The target is an ArsR family transcriptional regulator from Pseudohongiella, possibly a single domain of the full protein. Its sequence is: MGLNDMETQRHRLRRLRILQALSQNRPEPIGDGLIAQVLRGDVDLSFTKFNIRNSLDYLSERGLVIITLRNDDRWMAKISADGVDFLDGLGDRHLGVAHPEDF

The binding site is built mainly from helices and the loops next to them, with a small contribution from a strand. The binder is an 81-residue miniprotein that starts from this sequence: SKVKELLKELIELLKKTPGFKGQILANMAEAILENEDPEVLEELQRFFIKALKEPANDPNDKKIIKLGRRVAIELIKEANQ

The predicted pose of the binder on its target:
Amino acid sequence: MGLNDMETQRHRLRRLRILQALSQNRPEPIGDGLIAQVLRGDVDLSFTKFNIRNSLDYLSERGLVIITLRNDDRWMAKISADGVDFLDGLGDRHLGVAHPEDF
Amino acid sequence: SKVKELLKELIELLKKTPGFKGQILANMAEAILENEDPEVLEELQRFFIKALKEPANDPNDKKIIKLGRRVAIELIKEANQ
């Protein structure tokens, strides 16, 4: 167990929360600043810009989000069709993302 | 202001609503009350109004939708001043 397991579960849950936030604004993208505002107040997960951007890259590499803008000041992302299917329990499971059915 | 009073009332109702959607909506309403940047505030308000349009499956959702519509009306009134 230890800190590594806790950090892995935080990453997985953070990724799920970001997908869920993006789903609320589909099909339009939202900025990483707005994601931080929407998900603020979670002391355990800590939605900093750094953590959000790392999560968006992870999700994009797996086809669950589409990053539409990436510069130093602002990232913009939207949920993909595969991301919607994942949240609905219909698509492939992704071990690096917590699944809605686990809650 | 009237919109601020309605937002505070909506936040209290949303905090009693179980689930992630209630948490997201409450966070957005709090962010609207706290933000000073007009550009960020406009984006938050658009996102908030869009999130309120989703279908209701819970009796508490009907109260949330009704109060949210009042908030949306007051936000539009302030934008037109």

All structures and binding outcomes described here are calculated, and none has been measured.

On the target, the site runs from Arg17 to Asp42 and also takes in Arg74. The starting binder meets it with its second and third helices. Each variant is made from the best design so far and compared with it.

The first variant changes binder Glu34 to Met and Lys50 to Glu, and it is predicted to bind worse. Glu34 forms a salt bridge with target Arg40, which neutral methionine cannot do. Lys50 donates hydrogen bonds to the backbone of target Asn25 and Arg26, whereas glutamate is an acceptor. Either loss could matter, but the variant has no reliable modelled position on the target to inspect.

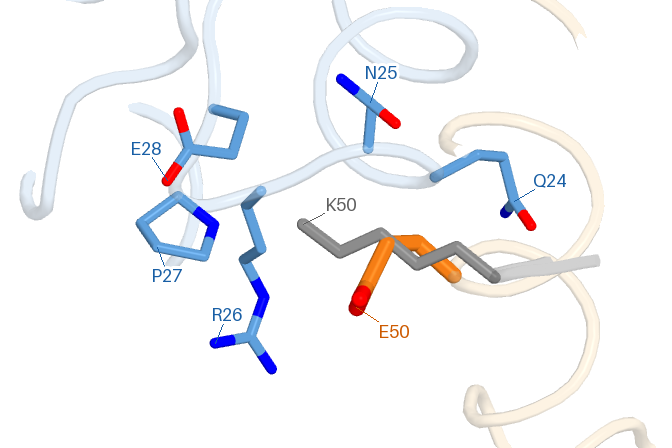
Lys50 to Glu near target Asn25, Arg26 and Glu28, with the old side chain gray, the new one orange and target residues blue. Throughout, dashed lines are the polar contacts of just the one model drawn; only those that persist from model to model count as bonds in the text.

Changing binder Phe20 to Tyr, Glu30 to Lys and Glu54 to His leaves predicted affinity about the same. Tyr20 keeps the phenylalanine's contact with target Gln20 but loses Arg17 and Leu39, and Lys30 gives up a salt bridge with target Arg40. His54, however, rests against target Gln24 and Arg26, where the glutamate only grazed Gln24. Gains and losses may cancel, and the starting design stays.

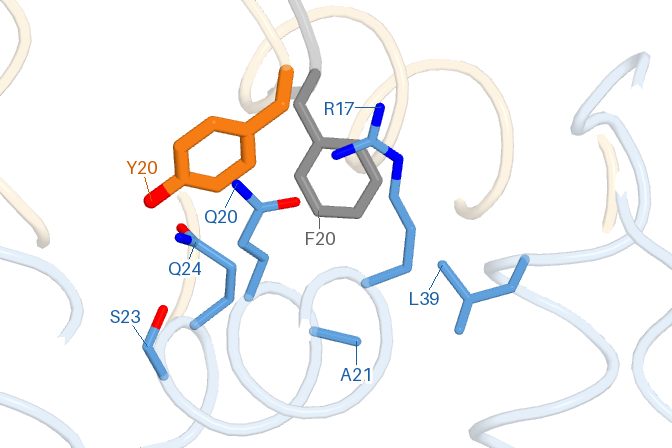
Phe20 to Tyr beside target Arg17, Gln20 and Leu39.

With binder Lys21 to Arg, Glu30 to Pro and Ala31 to Pro, predicted affinity is much lower. No dependable complex emerges. Proline lacks the backbone NH that a helix needs, so two in a row probably distort the second helix, just where Glu30 pairs with target Arg40 and Ala31 touches Gln37. Any effect of Arg21 is hidden.

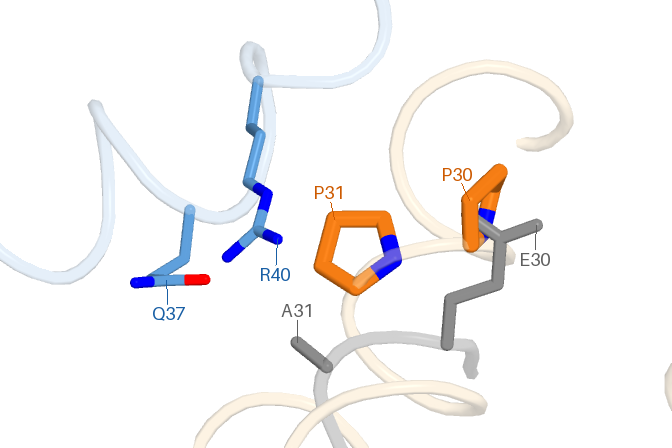
Glu30 to Pro and Ala31 to Pro, with target Gln37 and Arg40.

The next variant, binder Lys21 to Ala with Leu44 to Met, is predicted to bind far worse. Lys21 only brushes target Gln24, while Leu44 sits against target Leu34. Flexible methionine may fill that spot less well than leucine, but the variant cannot be placed with confidence, and the old contacts hardly explain so large a drop.

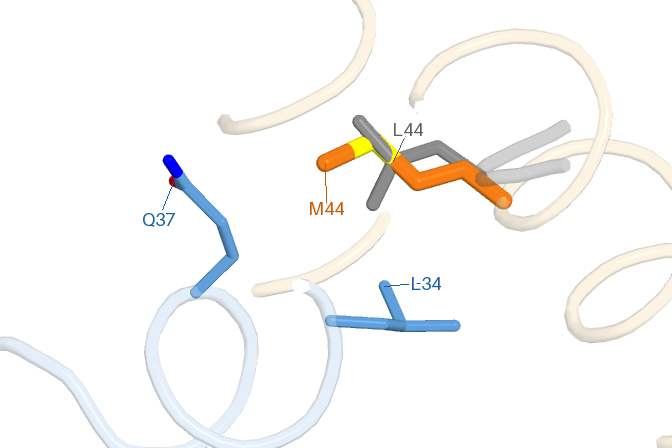
Leu44 to Met near target Leu34 and Gln37.

Substituting binder Asn27 to Val and Lys50 to Tyr also lowers predicted affinity sharply. Asn27 hydrogen-bonds to the backbone of target Val38 and Arg40, which a valine side chain cannot do, and Tyr50 replaces another backbone-binding residue with a bulky ring. Losing polar anchors on both helices is a plausible cause, though the binding geometry is too uncertain to confirm it.

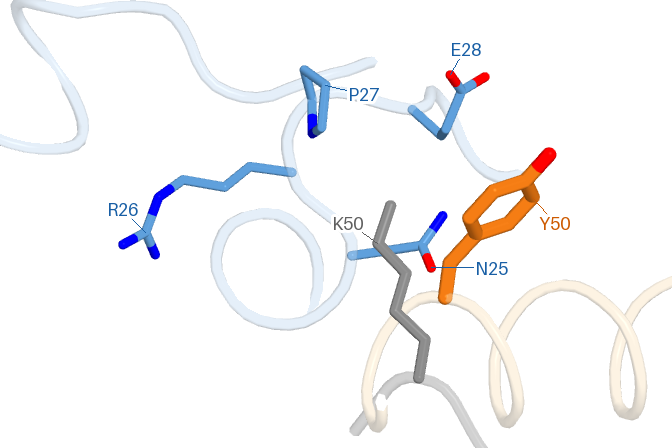
Lys50 to Tyr beside target Asn25, Arg26, Pro27 and Glu28.

Binder Gln23 to Phe, Lys50 to Asn and Glu54 to His together give a variant predicted to bind much better. Gln23 has no lasting contact, whereas Phe23 lies against hydrophobic target Leu39. Asn50 trades the lysine's backbone bonds for a hydrogen bond to target Asn25. His54 settles against target Gln24 and Arg26 and bonds to the Arg26 backbone. Elsewhere, binder Lys21 gains a hydrogen bond to target Gln24. The credit cannot be divided, and all three substitutions are carried forward.

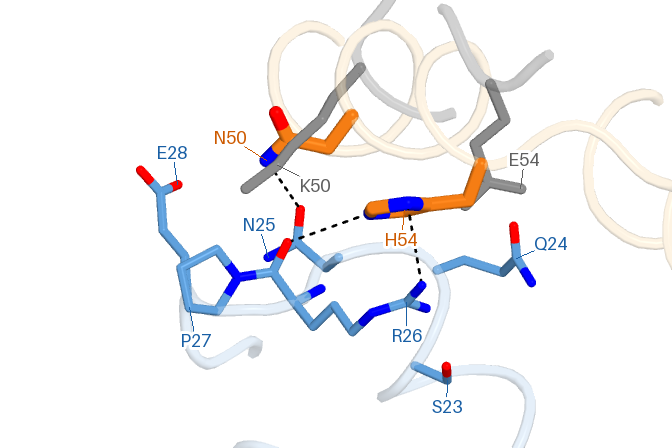
Lys50 to Asn and Glu54 to His along target Ser23 to Glu28.

Predicted affinity is essentially unchanged by binder Asn27 to Trp with Glu30 to Asp. The tryptophan spreads over target Val38, Leu39, Gly41 and Asp42, bonding to the backbone of Gly41 in place of Val38 and Arg40. Meanwhile the shorter Asp30 loses the salt bridge to target Arg40, and binder Phe20 and Phe23 both leave target Leu39. The large ring seems to exchange one set of contacts for another, and neither substitution is kept.

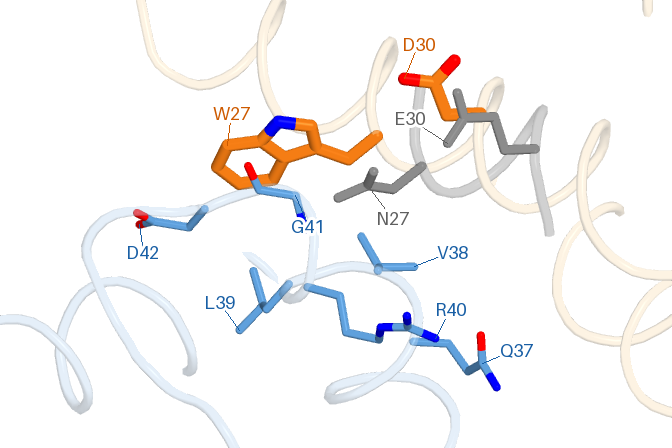
Asn27 to Trp and Glu30 to Asp along target Gln37 to Asp42.

A variant with binder Met28 to Ile and Phe47 to Tyr is predicted to bind better. Ile28 touches target Val38 as the methionine did. Tyr47 keeps the ring's contacts with target Gln24, Asn25, Ile30, Leu34 and Val38, and adds a hydrogen bond to the backbone of Ala21. A hydroxyl that finds a partner without disturbing the packing is an attractive explanation, although Ile28 may contribute. This becomes the best design so far.

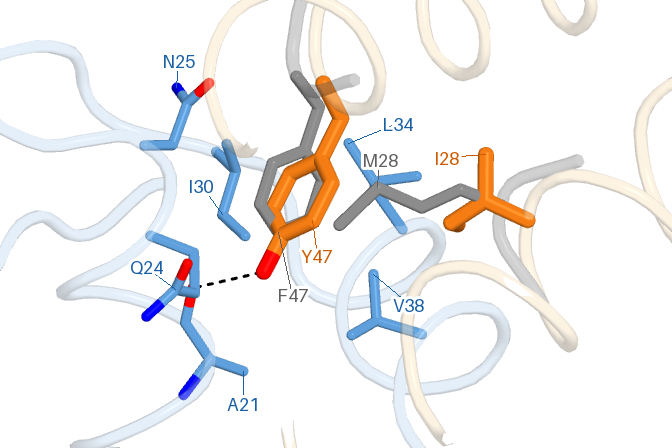
Phe47 to Tyr and Met28 to Ile, with target Ala21, Asn25, Ile30, Leu34 and Val38.

Changing binder Ile24 to Asp and Tyr47 to Glu makes predicted affinity far lower. Both original residues lie against target Gln24 and Val38, and the tyrosine also covers Ile30 and Leu34. Carboxylates are costly to strip of water and would face largely nonpolar surface here, which probably explains why no convincing complex forms.

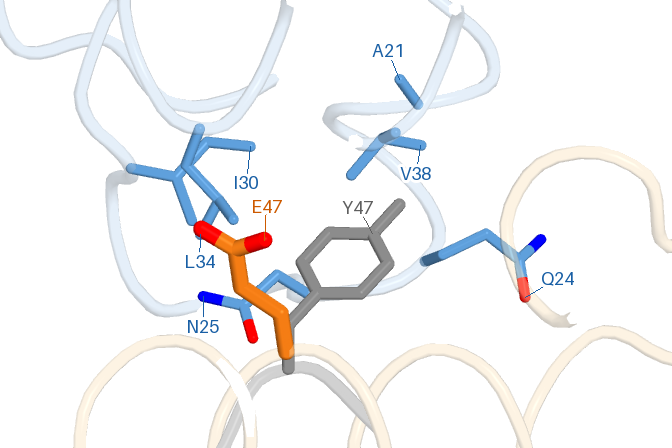
Tyr47 to Glu, with the variant laid onto the earlier design's pose, near target Ala21, Ile30, Leu34 and Val38.

The combination of binder Phe20 to Ser, Lys21 to His and Ile28 to Val is predicted to bind worse. Serine barely reaches target Arg17 and Gln20 and loses Leu39, all of which the ring touched. His21 does not reproduce the lysine's hydrogen bond to target Gln24, while Val28 still meets Val38. Binder Phe23 also slips off target Leu39, so the shorter side chains appear to loosen the second helix's hold.

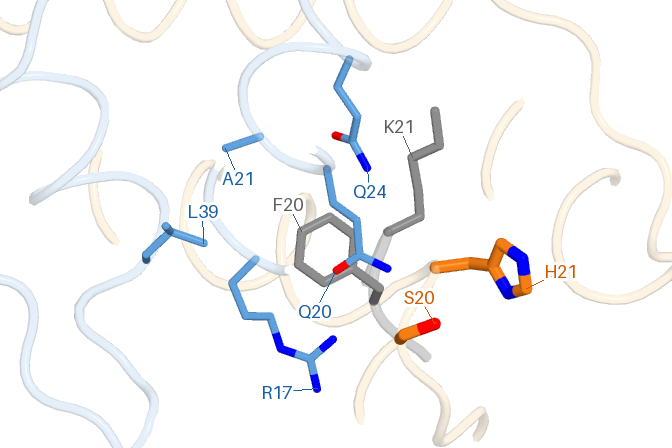
Phe20 to Ser and Lys21 to His near target Arg17, Gln20, Gln24 and Leu39.

With binder Phe23 to Tyr and Ile24 to His, the design is predicted to bind much worse. Yet contacts increase: Tyr23 stays on target Leu39 and bonds to the backbone of Leu39 and Asp42, and His24 adds Gln20 and Ala21 to the isoleucine's Gln24 and Val38. The contacts alone do not explain the outcome. One possibility is that burying polar groups beside Val38 and Leu39 costs more than the new interactions return.

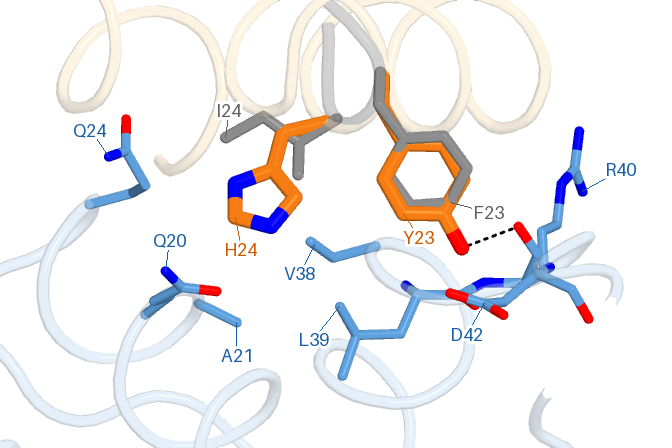
Phe23 to Tyr and Ile24 to His, with target Gln20, Ala21, Val38, Leu39 and Asp42.

Predicted affinity is higher after binder Pro18 to Gly and Lys21 to Arg. Position 18 lies in a loop and makes no stable target contact either way, and Arg21 bonds to target Gln24 as the lysine did. The new contacts are elsewhere: binder Phe23 reaches target Gly41, and Asn50 bonds to target Glu28. A more flexible loop might let the helices settle differently, but the cause is unclear. Both substitutions are kept.

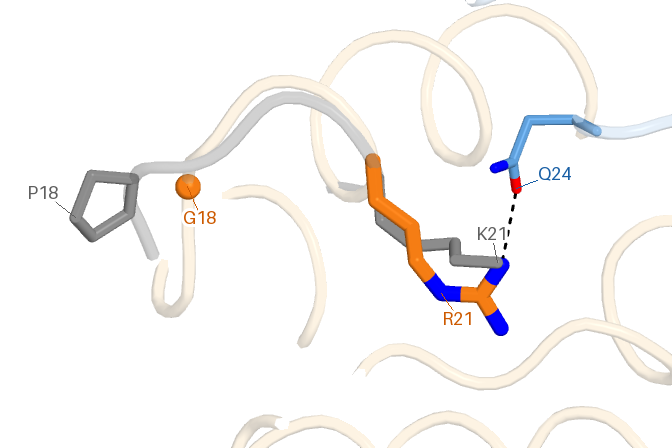
Lys21 to Arg and Pro18 to Gly, with target Gln24.

Next come binder Tyr47 to Phe and His54 to Arg, and predicted affinity is far lower. Phe47 retains the packing but loses the hydrogen bond to the backbone of target Ala21. Arg54 loses the histidine's hold on target Arg26 and brings a positive charge close to it. Binder Arg21 also lets go of target Gln24. The missing hydroxyl and charge repulsion are both plausible contributors.

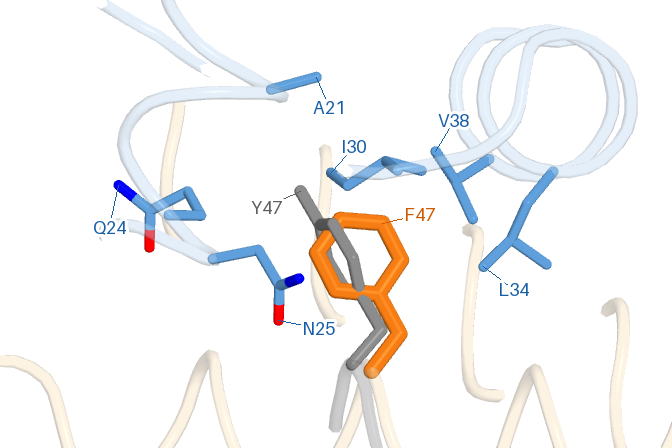
Tyr47 to Phe among target Ala21, Asn25, Ile30, Leu34 and Val38.

A variant carrying binder Glu43 to Trp, Tyr47 to Ser and His54 to Asn is predicted to bind far worse. Trp43 touches target Leu34 but forfeits the glutamate's salt bridge with Arg74. Ser47 only skims target Asn25 and Leu34, vacating the surface the tyrosine covered. Asn54 still bonds to the backbone of target Arg26, and now Gln24 too, so the lost ring and salt bridge are the likelier causes.

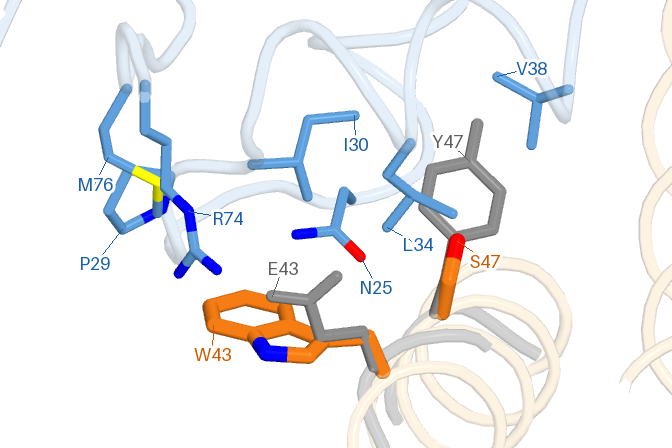
Tyr47 to Ser and Glu43 to Trp near target Ile30, Leu34, Val38 and Arg74.

Binder Glu34 to Ala with Asn50 to Tyr brings a large fall in predicted affinity. Alanine cannot maintain the salt bridge with target Arg40. Tyr50 leans on target Asn25 and Glu28 without making the asparagine's hydrogen bonds to them. Both substitutions remove polar pairings, and the added bulk apparently does not compensate.

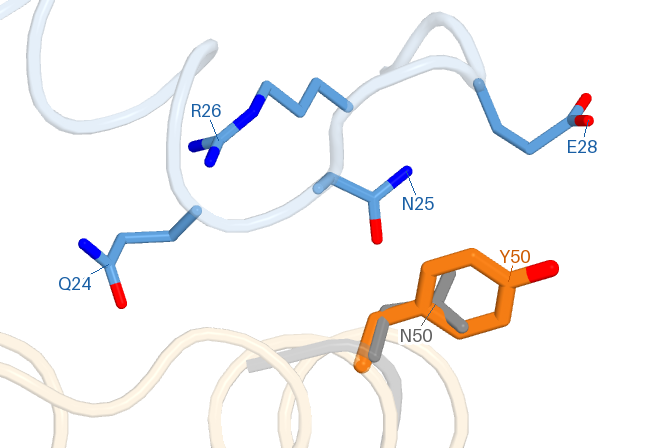
Asn50 to Tyr beside target Asn25 and Glu28.

When binder Glu30 goes to Asp and Ala51 to Leu, the result is predicted to bind much worse. Asp30 barely reaches target Arg40. Leu51 presses on target Gln24, which alanine only brushed, while binder Tyr47 loses Gln24 and Phe23 loses target Gly41 and Asp42. Asp30 appeared earlier without a net penalty, which casts suspicion on crowding by leucine, though Trp27 may have offset its cost then.

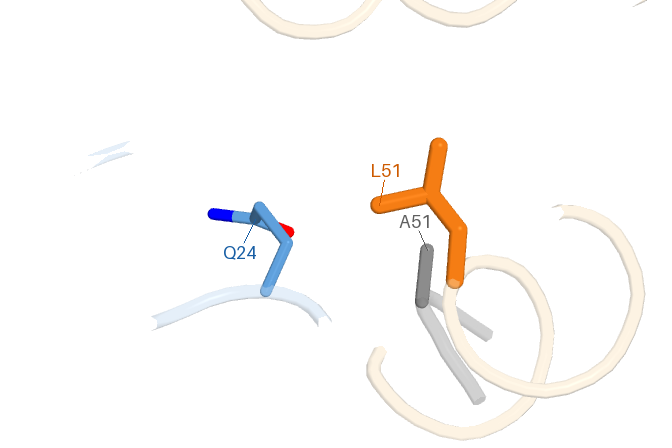
Ala51 to Leu next to target Gln24.

Predicted affinity is much lower with binder Asn50 to Arg and His54 to Lys. Arg50 keeps a hydrogen bond to target Asn25 but not to Glu28, despite their opposite charges. Lys54 leaves target Arg26 and bonds to the Ser23 backbone, and binder Arg21 loses its bond to target Gln24. Long, positive side chains seem poorly suited to the surroundings of Arg26.

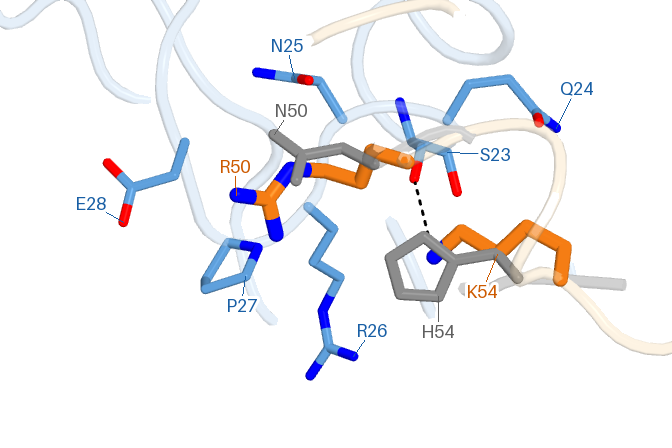
Asn50 to Arg and His54 to Lys along target Ser23 to Glu28.

The variant with binder Gly22 to Ala and Ile24 to Phe is predicted to bind better. Phe24 keeps target Gln24 and Val38 and extends to Gln20, Ala21 and Leu39, while binder Phe20 withdraws from target Arg17 and Leu39. Histidine reached much the same surface in a variant that fared poorly, suggesting that the ring should be nonpolar. Ala22 has no steady target contact but may stabilize the helix better than glycine. Both substitutions enter the best design so far.

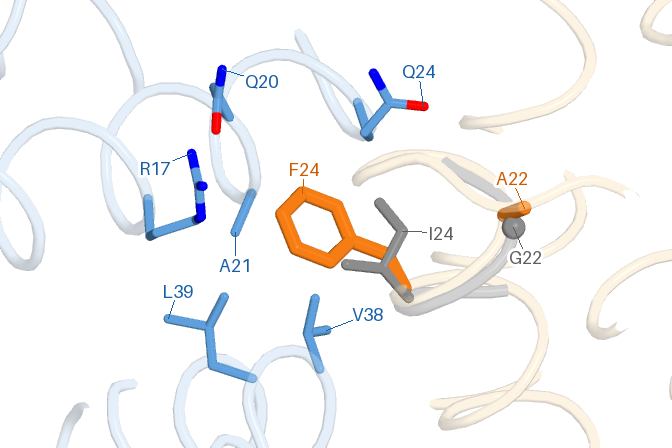
Ile24 to Phe and Gly22 to Ala, with target Gln20, Ala21, Gln24, Val38 and Leu39.

Changing binder Arg21 to Val and Glu30 to Lys yields far lower predicted affinity. Valine cannot hydrogen-bond to target Gln24, and lysine loses the salt bridge with Arg40. Binder Ala51 and His54 also lose hydrogen bonds, to target Gln24 and Arg26 respectively. Lys30 was tolerated in an earlier combination, so Val21 may matter more, but the two are not separated.

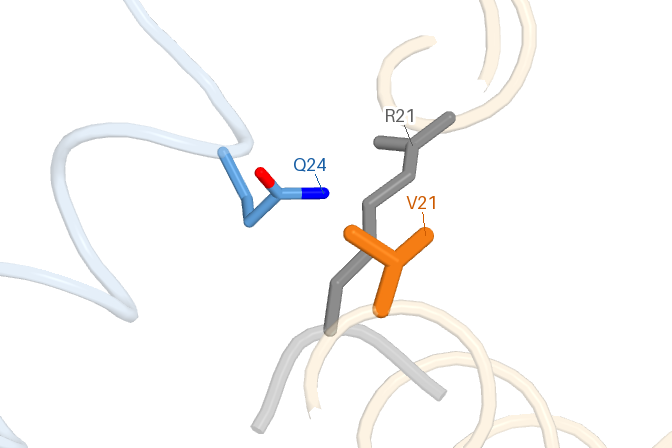
Arg21 to Val beside target Gln24.

The best design overall is therefore the one that gained Ala22 and Phe24, on top of Gly18, Arg21, Phe23, Ile28, Tyr47, Asn50 and His54. It is predicted to bind far better than the start, with a confidently modelled interface, and its sequence is: SKVKELLKELIELLKKTGGFRAFFLANIAEAILENEDPEVLEELQRYFINALKHPANDPNDKKIIKLGRRVAIELIKEANQ

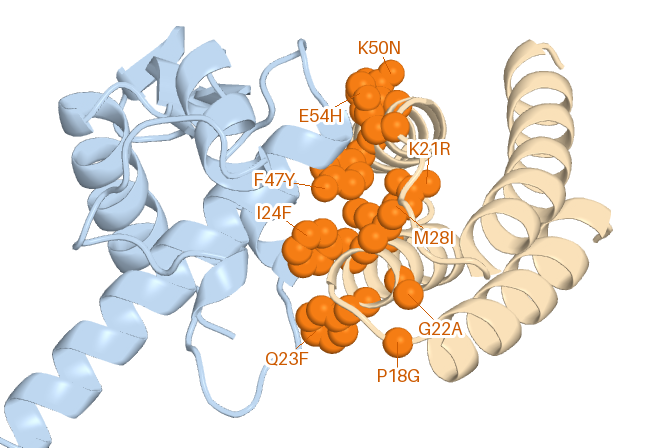
The final complex, with the target pale blue, the binder pale orange and side chains that differ from the start as orange spheres.

For this target, the predictions favor hydrophobic cover over Ala21, Ile30, Leu34, Val38 and Leu39. The binder supplies it with Phe23, Phe24, Ile28 and Tyr47, whose hydroxyl can also bond to the backbone of target Ala21. Around that core they favor well-matched polar partners: binder Arg21 for target Gln24, Asn50 for Asn25 and Glu28, His54 for Arg26, and Asn27 for the backbone of Val38 and Arg40. Binder Glu30 and Glu34 pair with target Arg40, and Glu43 with Arg74, although the loss of Glu30 is sometimes tolerated.

The predictions disfavor charged or small polar residues at binder positions 24 and 47, long positive side chains at 54, bulky ones at 50 and 51, and prolines within the second helix. Because every variant combines substitutions, these preferences are inferences from combinations and remain open to testing one at a time.